Researcher: The target is an ACB domain-containing protein from Schizophora.

Target sequence: MVSFEEATELAKKFSKKPTDAEFLEFYGFFKQATVGDVNVEKPGALDLKGKAKYEAWAANKGLSKDAAKEAYVKVYEKYAPKYA

Starting antibody Fv: VH: QVQLVQSGAEVKKPGSSVKVSCKASGYTFGSYIISWVRQAPGQGLEWMGRIRPTVGLTNYAQKFQGRVTITADKSTSTAYMELSSLRSEDTAVYYCARYPIVASLLGWLVYWGQGTTVTVSS VL: QSVLTQPPSASGTPGQRVTISCSGSSSNFEKLDINWYQQLPGTAPKLLIYDNIKRPRGVPDRFSGSKSGTSASLAISGLQSEDEADYYCAALGDNDVEWVFGGGIKLTVL

Folding the sequences together gives this model.
Amino acid sequence: MVSFEEATELAKKFSKKPTDAEFLEFYGFFKQATVGDVNVEKPGALDLKGKAKYEAWAANKGLSKDAAKEAYVKVYEKYAPKYA
Amino acid sequence: QVQLVQSGAEVKKPGSSVKVSCKASGYTFGSYIISWVRQAPGQGLEWMGRIRPTVGLTNYAQKFQGRVTITADKSTSTAYMELSSLRSEDTAVYYCARYPIVASLLGWLVYWGQGTTVTVSS
Amino acid sequence: QSVLTQPPSASGTPGQRVTISCSGSSSNFEKLDINWYQQLPGTAPKLLIYDNIKRPRGVPDRFSGSKSGTSASLAISGLQSEDEADYYCAALGDNDVEWVFGGGIKLTVL
């Protein structure tokens, strides 16, 4: 059974770069798991990449860090066959 | 194509509860957020709450806190909204609406169900 | 909490351009992404404009959105009788969770 810490290390070693949408699934749960609820200012309209990262993180407001870790592991398991 | 199909109209007595369903198709059910919005006769749109089905995370408007319960069943791709302690002012059309978690990447493409009329009368 | 304000009604004649407004009460209005919805009588709202200016596939280019300062606008050029409807602006509010709707504008095509 892969832990959150193991999943984060394994995802760094993917053989190919995930798509932006796939990356943002990882990113949003990772930030919620390690930081908690979004704590930065919403980026302006012209910063499209920053906005997408913010939205991925902010969608998890209220999710506990432990639940976010579990969700991250599920995202890892979803994509490991494609990229590991 | 994305499609949200809601359960049929309901007539309810004051003090009872109603549970409206919203069956989703044409997309991966757990990848989006489902919101519930109502509209009283001749009135505007009013957000009630939302669920993120993949993790079961819910958020409710303060006005409905304690009376509304939103749930989802991933196996049937269906979201539910239950409103309790009904009053005549809860008479409205109830909509489910779906939008992506990451709108800046995918577009704020919001798709609506057809609406469910709930009439509360004695 | 963000509040979106719209005038209650607007009117125009066929072929004209009409502009429908939406203003915000929050100092953070610049950071809101405004959606516009058309609601024909007896039907669910239909998305016309998202992310302030973008049109979904299938929405004619005579519908356009803009935003500056504390105000957003939906412009309808080449006005047609079928454009008679209620129009709502909406956004995720300051807490990134709640949808906030304007009160709606009833557009009459004379």
């Amino acid at each position: 059974m892969v832990s959150f810490e193991e999943a984060t290390e394994l995802a760094k070693k993917f053989s190919k770069k995930p798509t932006d949408a796939e990356f943002l699934e990882f990113y949003g749960f990772f930030k919620q798991a390690t930081v908690g609820d979004v704590n930065v200012e919403k980026p302006g309209a012209l910063d499209l990449k920053g906005k997408a990262k913010y939205e991925a993180w902010a969608a998890n407001k209220g999710l506990s860090k432990d639940a976010a870790k579990e969700a991250y592991v599920k995202v890892y398991e979803k994509y490991a066959p494609k990229y590991a | 194509q994305v499609q949200l199909v809601q359960s049929g109209a309901e007539v309810k007595k004051p003090g009872s509860s109603v549970k409206v369903s919203c069956k989703a198709s044409g997309y991966t059910f757990g990848s989006y957020i489902i919101s519930w919005v109502r509209q009283a006769p001749g009135q505007g749109l009013e957000w009630m709450g939302r669920i993120r089905p993949t993790v079961g995370l819910t958020n409710y408007a303060q006005k409905f806190q304690g009376r509304v319960t939103i749930t989802a069943d991933k196996s049937t791709s269906t979201a539910y909204m239950e409103l309790s302690s009904l009053r005549s002012e809860d008479t409205a059309v109830y909509y489910c609406a779906r939008y992506p978690i990451v709108a800046s990447l995918l577009g704020w493409l919001v798709y609506w169900g057809q609406g469910t009329t709930v009439t509360v009368s004695s | 909490q963000s509040v979106l304000t719209q005038p209650p009604s607007a009117s125009g004649t066929p072929g004209q351009r009409v502009t429908i407004s939406c203003s915000g009460s929050s100092s953070n209005f610049e950071k809101l992404d405004i959606n516009w919805y058309q609601q024909l009588p007896g039907t669910a709202p239909k998305l016309l404009i998202y992310d302030n200016i973008k049109r979904p596939r299938g929405v004619p280019d005579r519908f356009s959105g803009s935003k500056s300062g504390t105000s957003a606008s939906l412009a309808i050029s080449g006005l047609q009788s079928e454009d008679e409807a209620d129009y709502y602006c909406a956004a995720l509010g300051d807490n990134d969770v709640e949808w906030v709707f304007g009160g709606g504008i009833k557009l009459t095509v004379l």

Modeller: All structures and binding outcomes here are computed predictions, not measurements.

Researcher: Numbering each chain sequentially, the first trial pairs heavy-chain S104F with light-chain D96S. Which is predicted to bind more tightly, this variant or the starting design?

Modeller: The starting design, by far, so it remains the incumbent. In CDR-H3, Ser104 rests against target Lys51 and hydrogen-bonds to target Glu55 through both backbone and side chain. In CDR-L3, Asp96 contacts target Tyr54 and Ala58 and forms a salt bridge with target Lys61. Losing that polar chemistry may be the cause, but the variant cannot be placed reliably on the target, and neither mutation can be blamed alone.

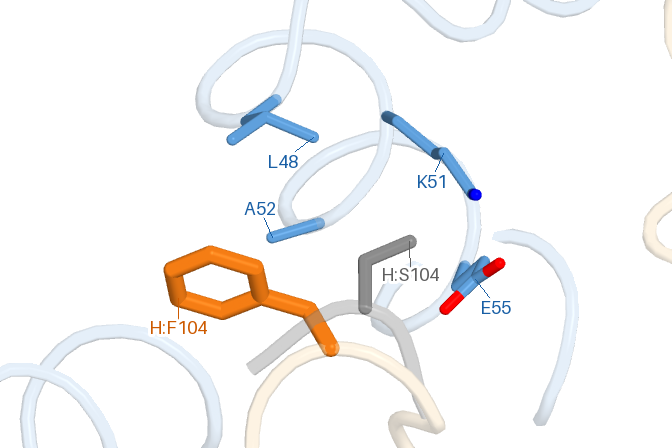
Heavy-chain S104F, with the old side chain gray, the new one orange, and target Leu48, Lys51, Ala52 and Glu55 blue. Throughout, dashed lines are the polar contacts of just the one model drawn; a bond that most other predictions lack is treated as absent in the text.

Researcher: How does heavy-chain L57N change binding?

Modeller: It boosts predicted binding and is carried forward. The CDR-H2 leucine lies against target Asn60 and Leu63. Asparagine keeps that packing and adds hydrogen bonds to the backbone of target Ala59 and Lys61, so its amide seems well matched to this helix end. Heavy-chain Arg50 and Asn59 also gain bonds to the target backbone nearby.

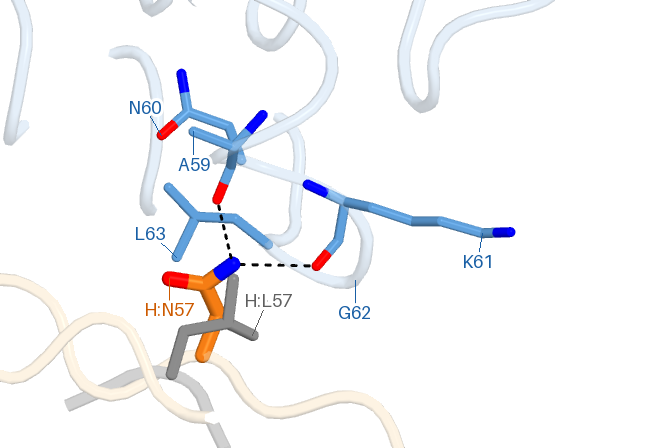
Heavy-chain L57N beside target Ala59 through Leu63.

Researcher: Does heavy-chain I33F make the association less stable?

Modeller: No, modelled stability is about the same, and the incumbent stays. Ile33 in CDR-H1 has no consistent target contact. Phenylalanine reaches target Ala59, but heavy-chain Ile101 loses its contact with that same residue, which suggests an exchange with no net gain.

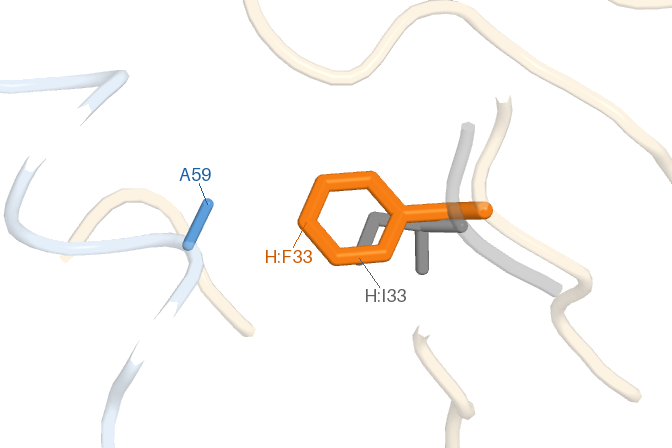
Heavy-chain I33F beside target Ala59.

Researcher: What happens if we go with heavy-chain R50Y and N59L together?

Modeller: Predicted binding gets much weaker. These CDR-H2 residues hydrogen-bond to the target backbone, Arg50 at target Ala58 and Asn59 at target Lys61. Tyrosine only grazes the target, and leucine makes no lasting contact. Both bonds disappear together, so their separate costs are unknown.

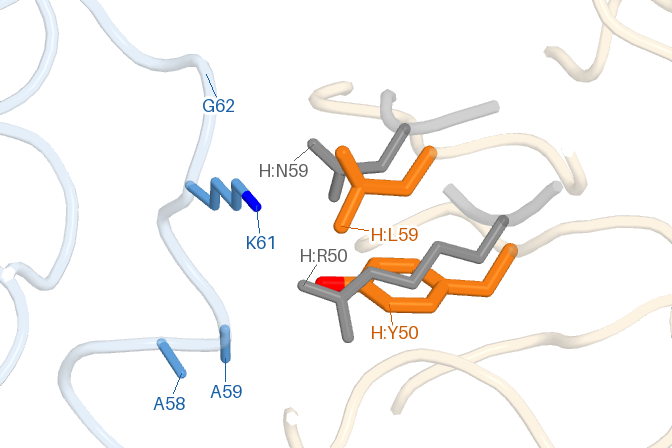
Heavy-chain R50Y and N59L with target Ala58, Ala59, Lys61 and Gly62.

Researcher: Should I expect heavy-chain R50N alone to leave binding intact, or change it?

Modeller: Expect a large change for the worse. Asparagine loses arginine's bond to the backbone of target Ala58 and finds no steady replacement. Being polar is apparently insufficient: the position seems to need arginine's long reach and hydrogen-bond donors.

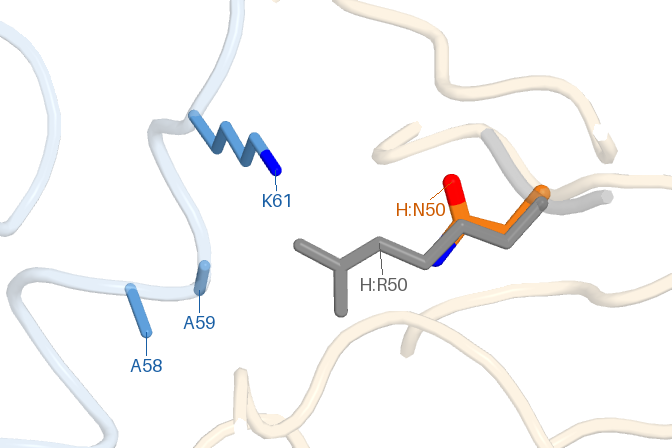
Heavy-chain R50N with target Ala58, Ala59 and Lys61.

Researcher: Is light-chain V97W an upgrade over the incumbent?

Modeller: No, it is a predicted downgrade. Val97 in CDR-L3 touches target Lys61, and tryptophan adds contact with target Ala58. However, heavy-chain Asn59 loses its bond to the target backbone, and heavy-chain Arg50 switches from target Ala58 to Ala59. The bulky ring may disturb that network.

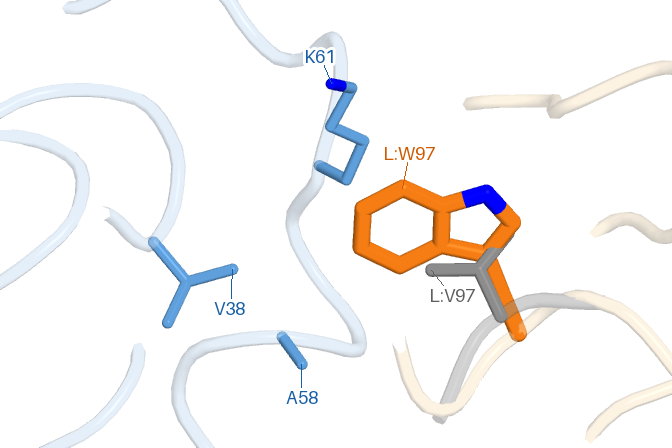
Light-chain V97W with target Val38, Ala58 and Lys61.

Researcher: Compare light-chain D94E with the incumbent. Which binds more tightly?

Modeller: The incumbent is predicted to. Either CDR-L3 residue uses its backbone to hydrogen-bond to target Tyr54, so the longer acid adds no contact. Light-chain Gly93 loses a bond to target Lys42, but that also happens with heavy-chain I33F at no overall cost. The contacts leave this result largely unexplained.

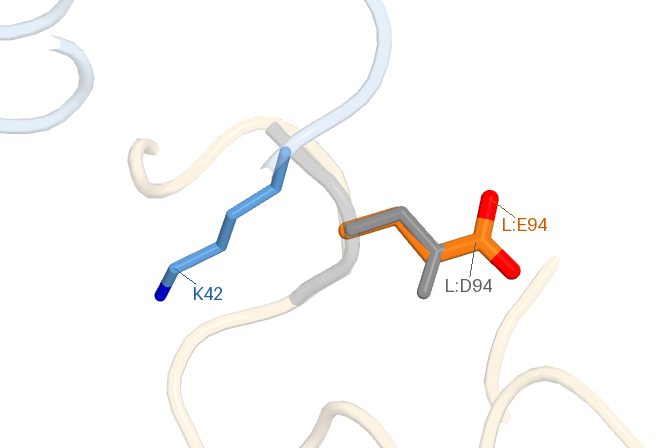
Light-chain D94E beside target Lys42.

Researcher: How does heavy-chain N57Q affect binding?

Modeller: It sharply erodes predicted binding. Glutamine still touches target Leu63, but loses asparagine's packing against target Asn60 and its bonds to the backbone of target Ala59 and Lys61. The amide chemistry is unchanged, so the extra methylene probably carries it out of position.

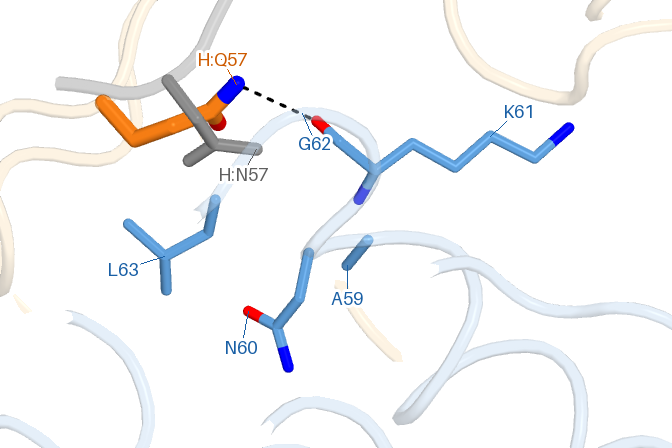
Heavy-chain N57Q beside target Ala59 through Leu63.

Researcher: Does heavy-chain R52N destabilize the association?

Modeller: Yes, the modelled association becomes far less stable. Arg52 in CDR-H2 lies against target Phe29 and hydrogen-bonds to target Asn60. Asparagine keeps that bond and adds one to the backbone of target Ala59, but no longer meets the ring. Arginine's contact with the aromatic side chain may be worth more than the added bond.

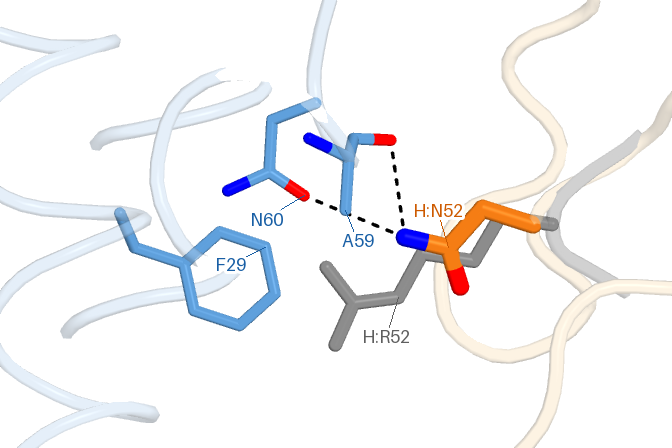
Heavy-chain R52N with target Phe29, Ala59 and Asn60.

Researcher: What happens to binding with heavy-chain L105V?

Modeller: It is predicted to weaken. Leu105 in CDR-H3 brushes target Asp20, Ala21, Leu24 and Ala52, while the shorter valine brushes only the last of these. Even light contacts may add up to useful coverage of this partly nonpolar surface.

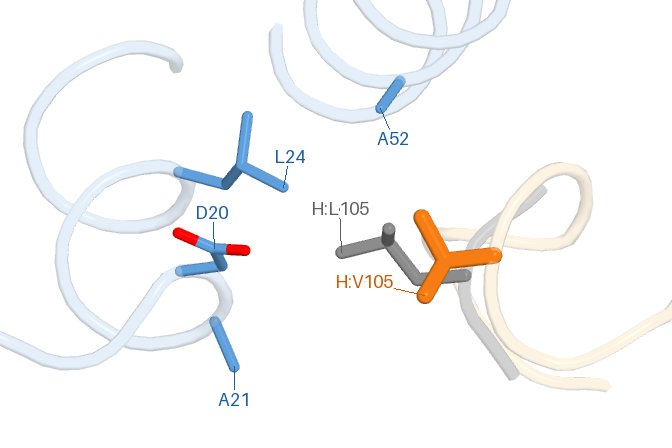
Heavy-chain L105V with target Asp20, Ala21, Leu24 and Ala52.

Researcher: Should I expect heavy-chain V55M with light-chain D96G to change binding?

Modeller: Expect a change for the better, and both mutations join heavy-chain L57N in the incumbent. In CDR-H2, methionine keeps valine's contacts with target Phe29 and Leu63 and extends to target Ala71, covering more of a hydrophobic patch. Light-chain Asp96, by this stage, sits against target Lys42 and Tyr54, forming a salt bridge with the lysine but lying near the like-charged target Glu55. Glycine gives up the bridge and only skims the tyrosine, yet removes that likely repulsion. Either mutation, or both, could supply the gain.

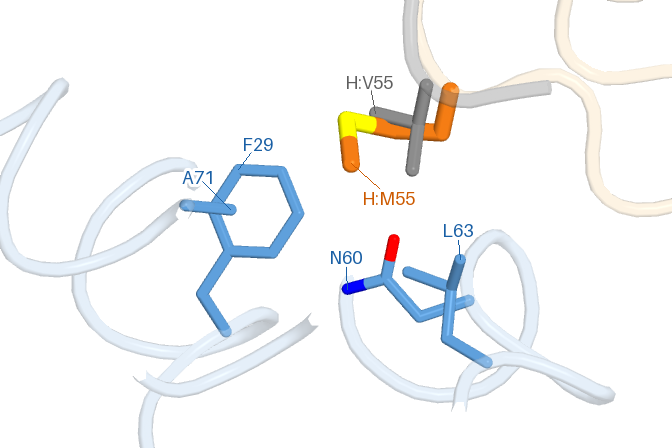
Heavy-chain V55M with target Phe29, Asn60, Leu63 and Ala71.

Researcher: Is heavy-chain M55V with light-chain K31R an upgrade?

Modeller: No, the pair is a computed downgrade. Returning to valine gives up target Ala71. In CDR-L1, Lys31 forms a salt bridge with target Glu41, bonds to the backbone of target Lys42 and rests on target Pro43. Arginine has the same charge but only grazes this loop. Both losses are plausible causes, and the trial does not separate them.

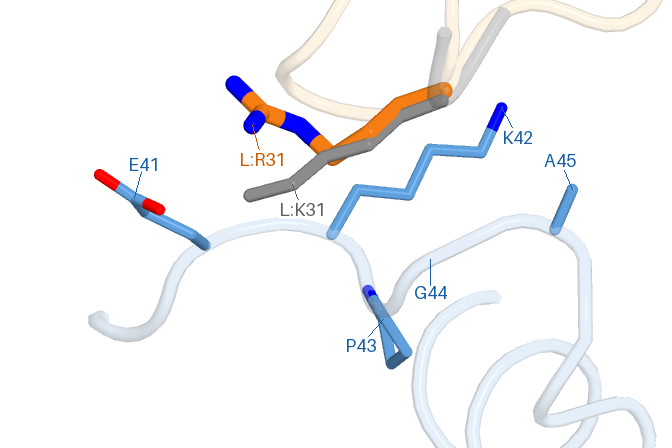
Light-chain K31R beside target Glu41 through Ala45.

Researcher: Which binds more tightly, the light-chain G93M variant or the incumbent?

Modeller: The incumbent, according to the prediction. The backbone of Gly93 in CDR-L3 hydrogen-bonds to target Lys42, whereas methionine makes no stable contact. Light-chain Lys31 also loses its hold on target Lys42 and Pro43. A side chain here may alter how the light chain meets that loop.

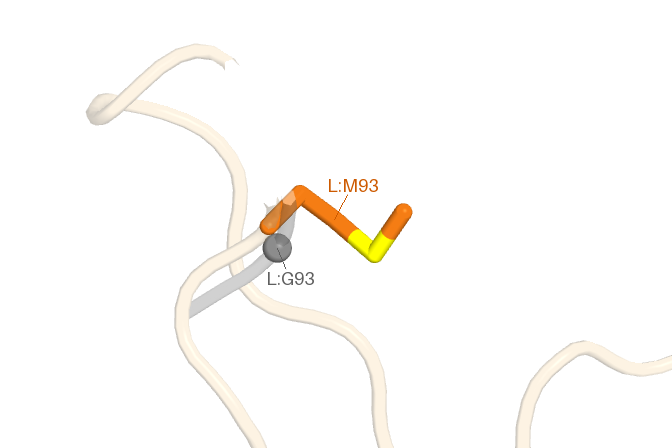
Light-chain G93M, with no target residue near enough to draw.

Researcher: What does light-chain E98D do to binding?

Modeller: It leaves predicted binding about as it is, and the mutation is not kept. Neither acid at this CDR-L3 position has a regular target partner, so shortening it presumably changes little at the interface.

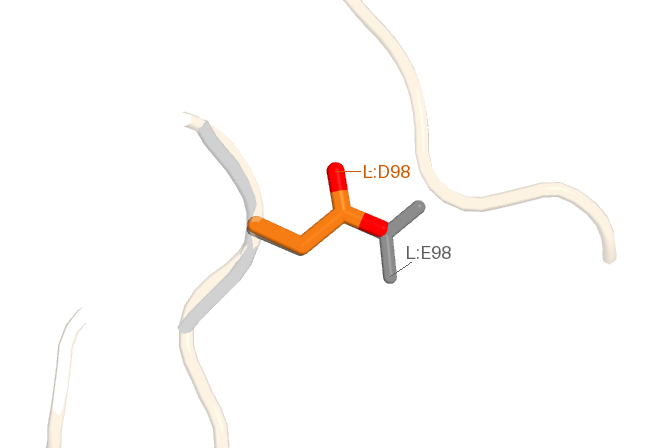
Light-chain E98D, with no target residue close enough to show.

Researcher: Does heavy-chain N57Y make the association less stable?

Modeller: Yes, it is predicted to be much less stable. Tyrosine retains the packing against target Asn60 and Leu63 and the bond to target Lys61, but loses the bond to target Ala59. Heavy-chain Arg50 also loses its bond to target Ala58. Taken with leucine and glutamine, this suggests that the site rewards asparagine's particular length and bonding geometry.

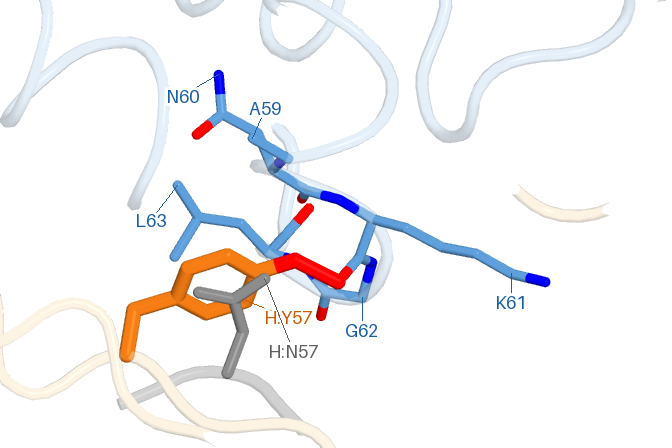
Heavy-chain N57Y beside target Ala59 through Leu63.

Researcher: What happens if we combine heavy-chain M55Y and light-chain D94W?

Modeller: Modelled binding gets weaker. Tyrosine contacts target Phe29, Leu63 and Ala71, as methionine does. Tryptophan bonds through its backbone to target Tyr54, which the aspartate now only brushes. Light-chain Lys31 slips off target Pro43, but the contacts offer no clear explanation and single out neither mutation.

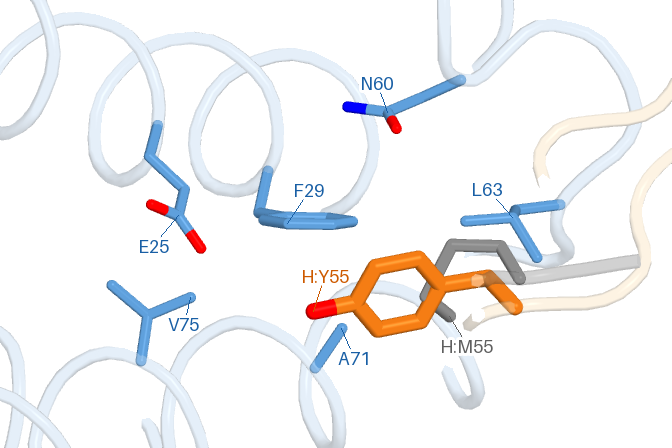
Heavy-chain M55Y with target Glu25, Phe29, Asn60, Leu63, Ala71 and Val75.

Researcher: Should I expect light-chain G93A to leave binding intact, or change it?

Modeller: Expect a change for the worse. Alanine loses glycine's backbone bond to target Lys42, and light-chain Lys31 again loses target Pro43. Since a methyl group and a methionine side chain both hurt, the loop probably relies on glycine's compactness or backbone freedom.

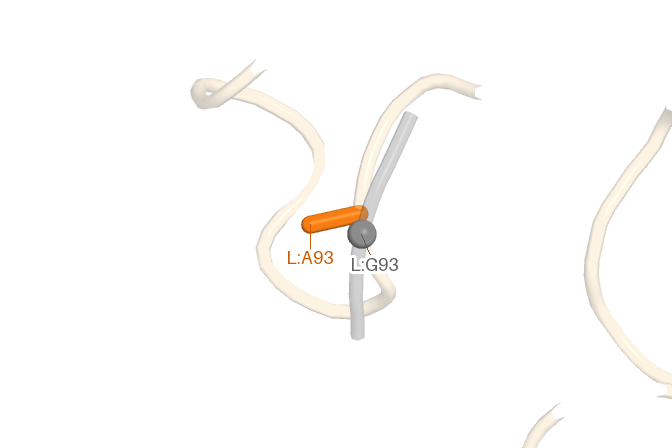
Light-chain G93A, with no target residue near enough to draw.

Researcher: Which design comes out best overall?

Modeller: The one carrying heavy-chain V55M and L57N and light-chain D96G. It is predicted to bind far better than the starting design, and its interface is modelled with confidence.

Final sequence: VH: QVQLVQSGAEVKKPGSSVKVSCKASGYTFGSYIISWVRQAPGQGLEWMGRIRPTMGNTNYAQKFQGRVTITADKSTSTAYMELSSLRSEDTAVYYCARYPIVASLLGWLVYWGQGTTVTVSS VL: QSVLTQPPSASGTPGQRVTISCSGSSSNFEKLDINWYQQLPGTAPKLLIYDNIKRPRGVPDRFSGSKSGTSASLAISGLQSEDEADYYCAALGDNGVEWVFGGGIKLTVL

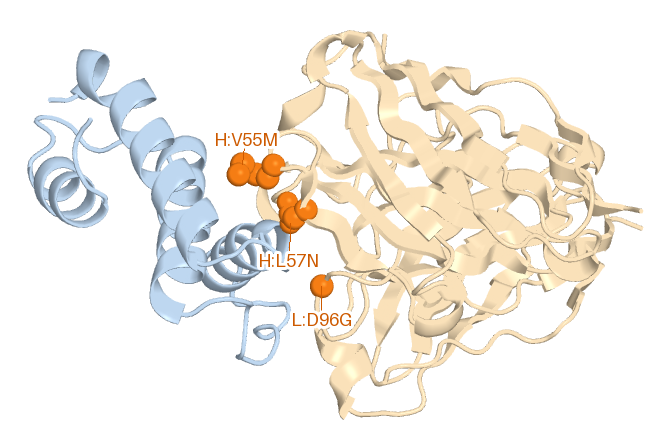
The whole final complex, with the target pale blue, the binder pale orange, and side chains that differ from the start as orange spheres.

Researcher: What does this target want from a binder?

Modeller: The predictions favor precisely placed polar side chains along the target backbone from Ala58 to Lys61. Heavy-chain Asn57 and Arg50 have the clearest support, with heavy-chain Asn59 bonding alongside them. Nearby, they favor heavy-chain Arg52, which ends up against target Ala59 and Asn60. Flexible, hydrophobic heavy-chain Met55 covers target Phe29, Leu63 and Ala71, though its gain is seen only together with light-chain Gly96.

Elsewhere, heavy-chain Val102 meets target Leu24 and Ala56, heavy-chain Ala103 and Ser104 hydrogen-bond to target Glu55, and leucine is preferred to valine at heavy-chain 105. Light-chain Lys31 and Asp33 complement the charges of target Glu41 and Lys51, respectively. The CDR-L3 backbone holds target Lys42 and Tyr54, with glycine favored at light-chain 93.

The predictions argue against replacing heavy-chain Arg50, Arg52 or Asn57, adding a side chain at light-chain 93, or putting tryptophan at light-chain 97. Extra contact does not reliably help, and even a conservative swap can cost predicted binding when it moves a hydrogen-bonding group away from its partner.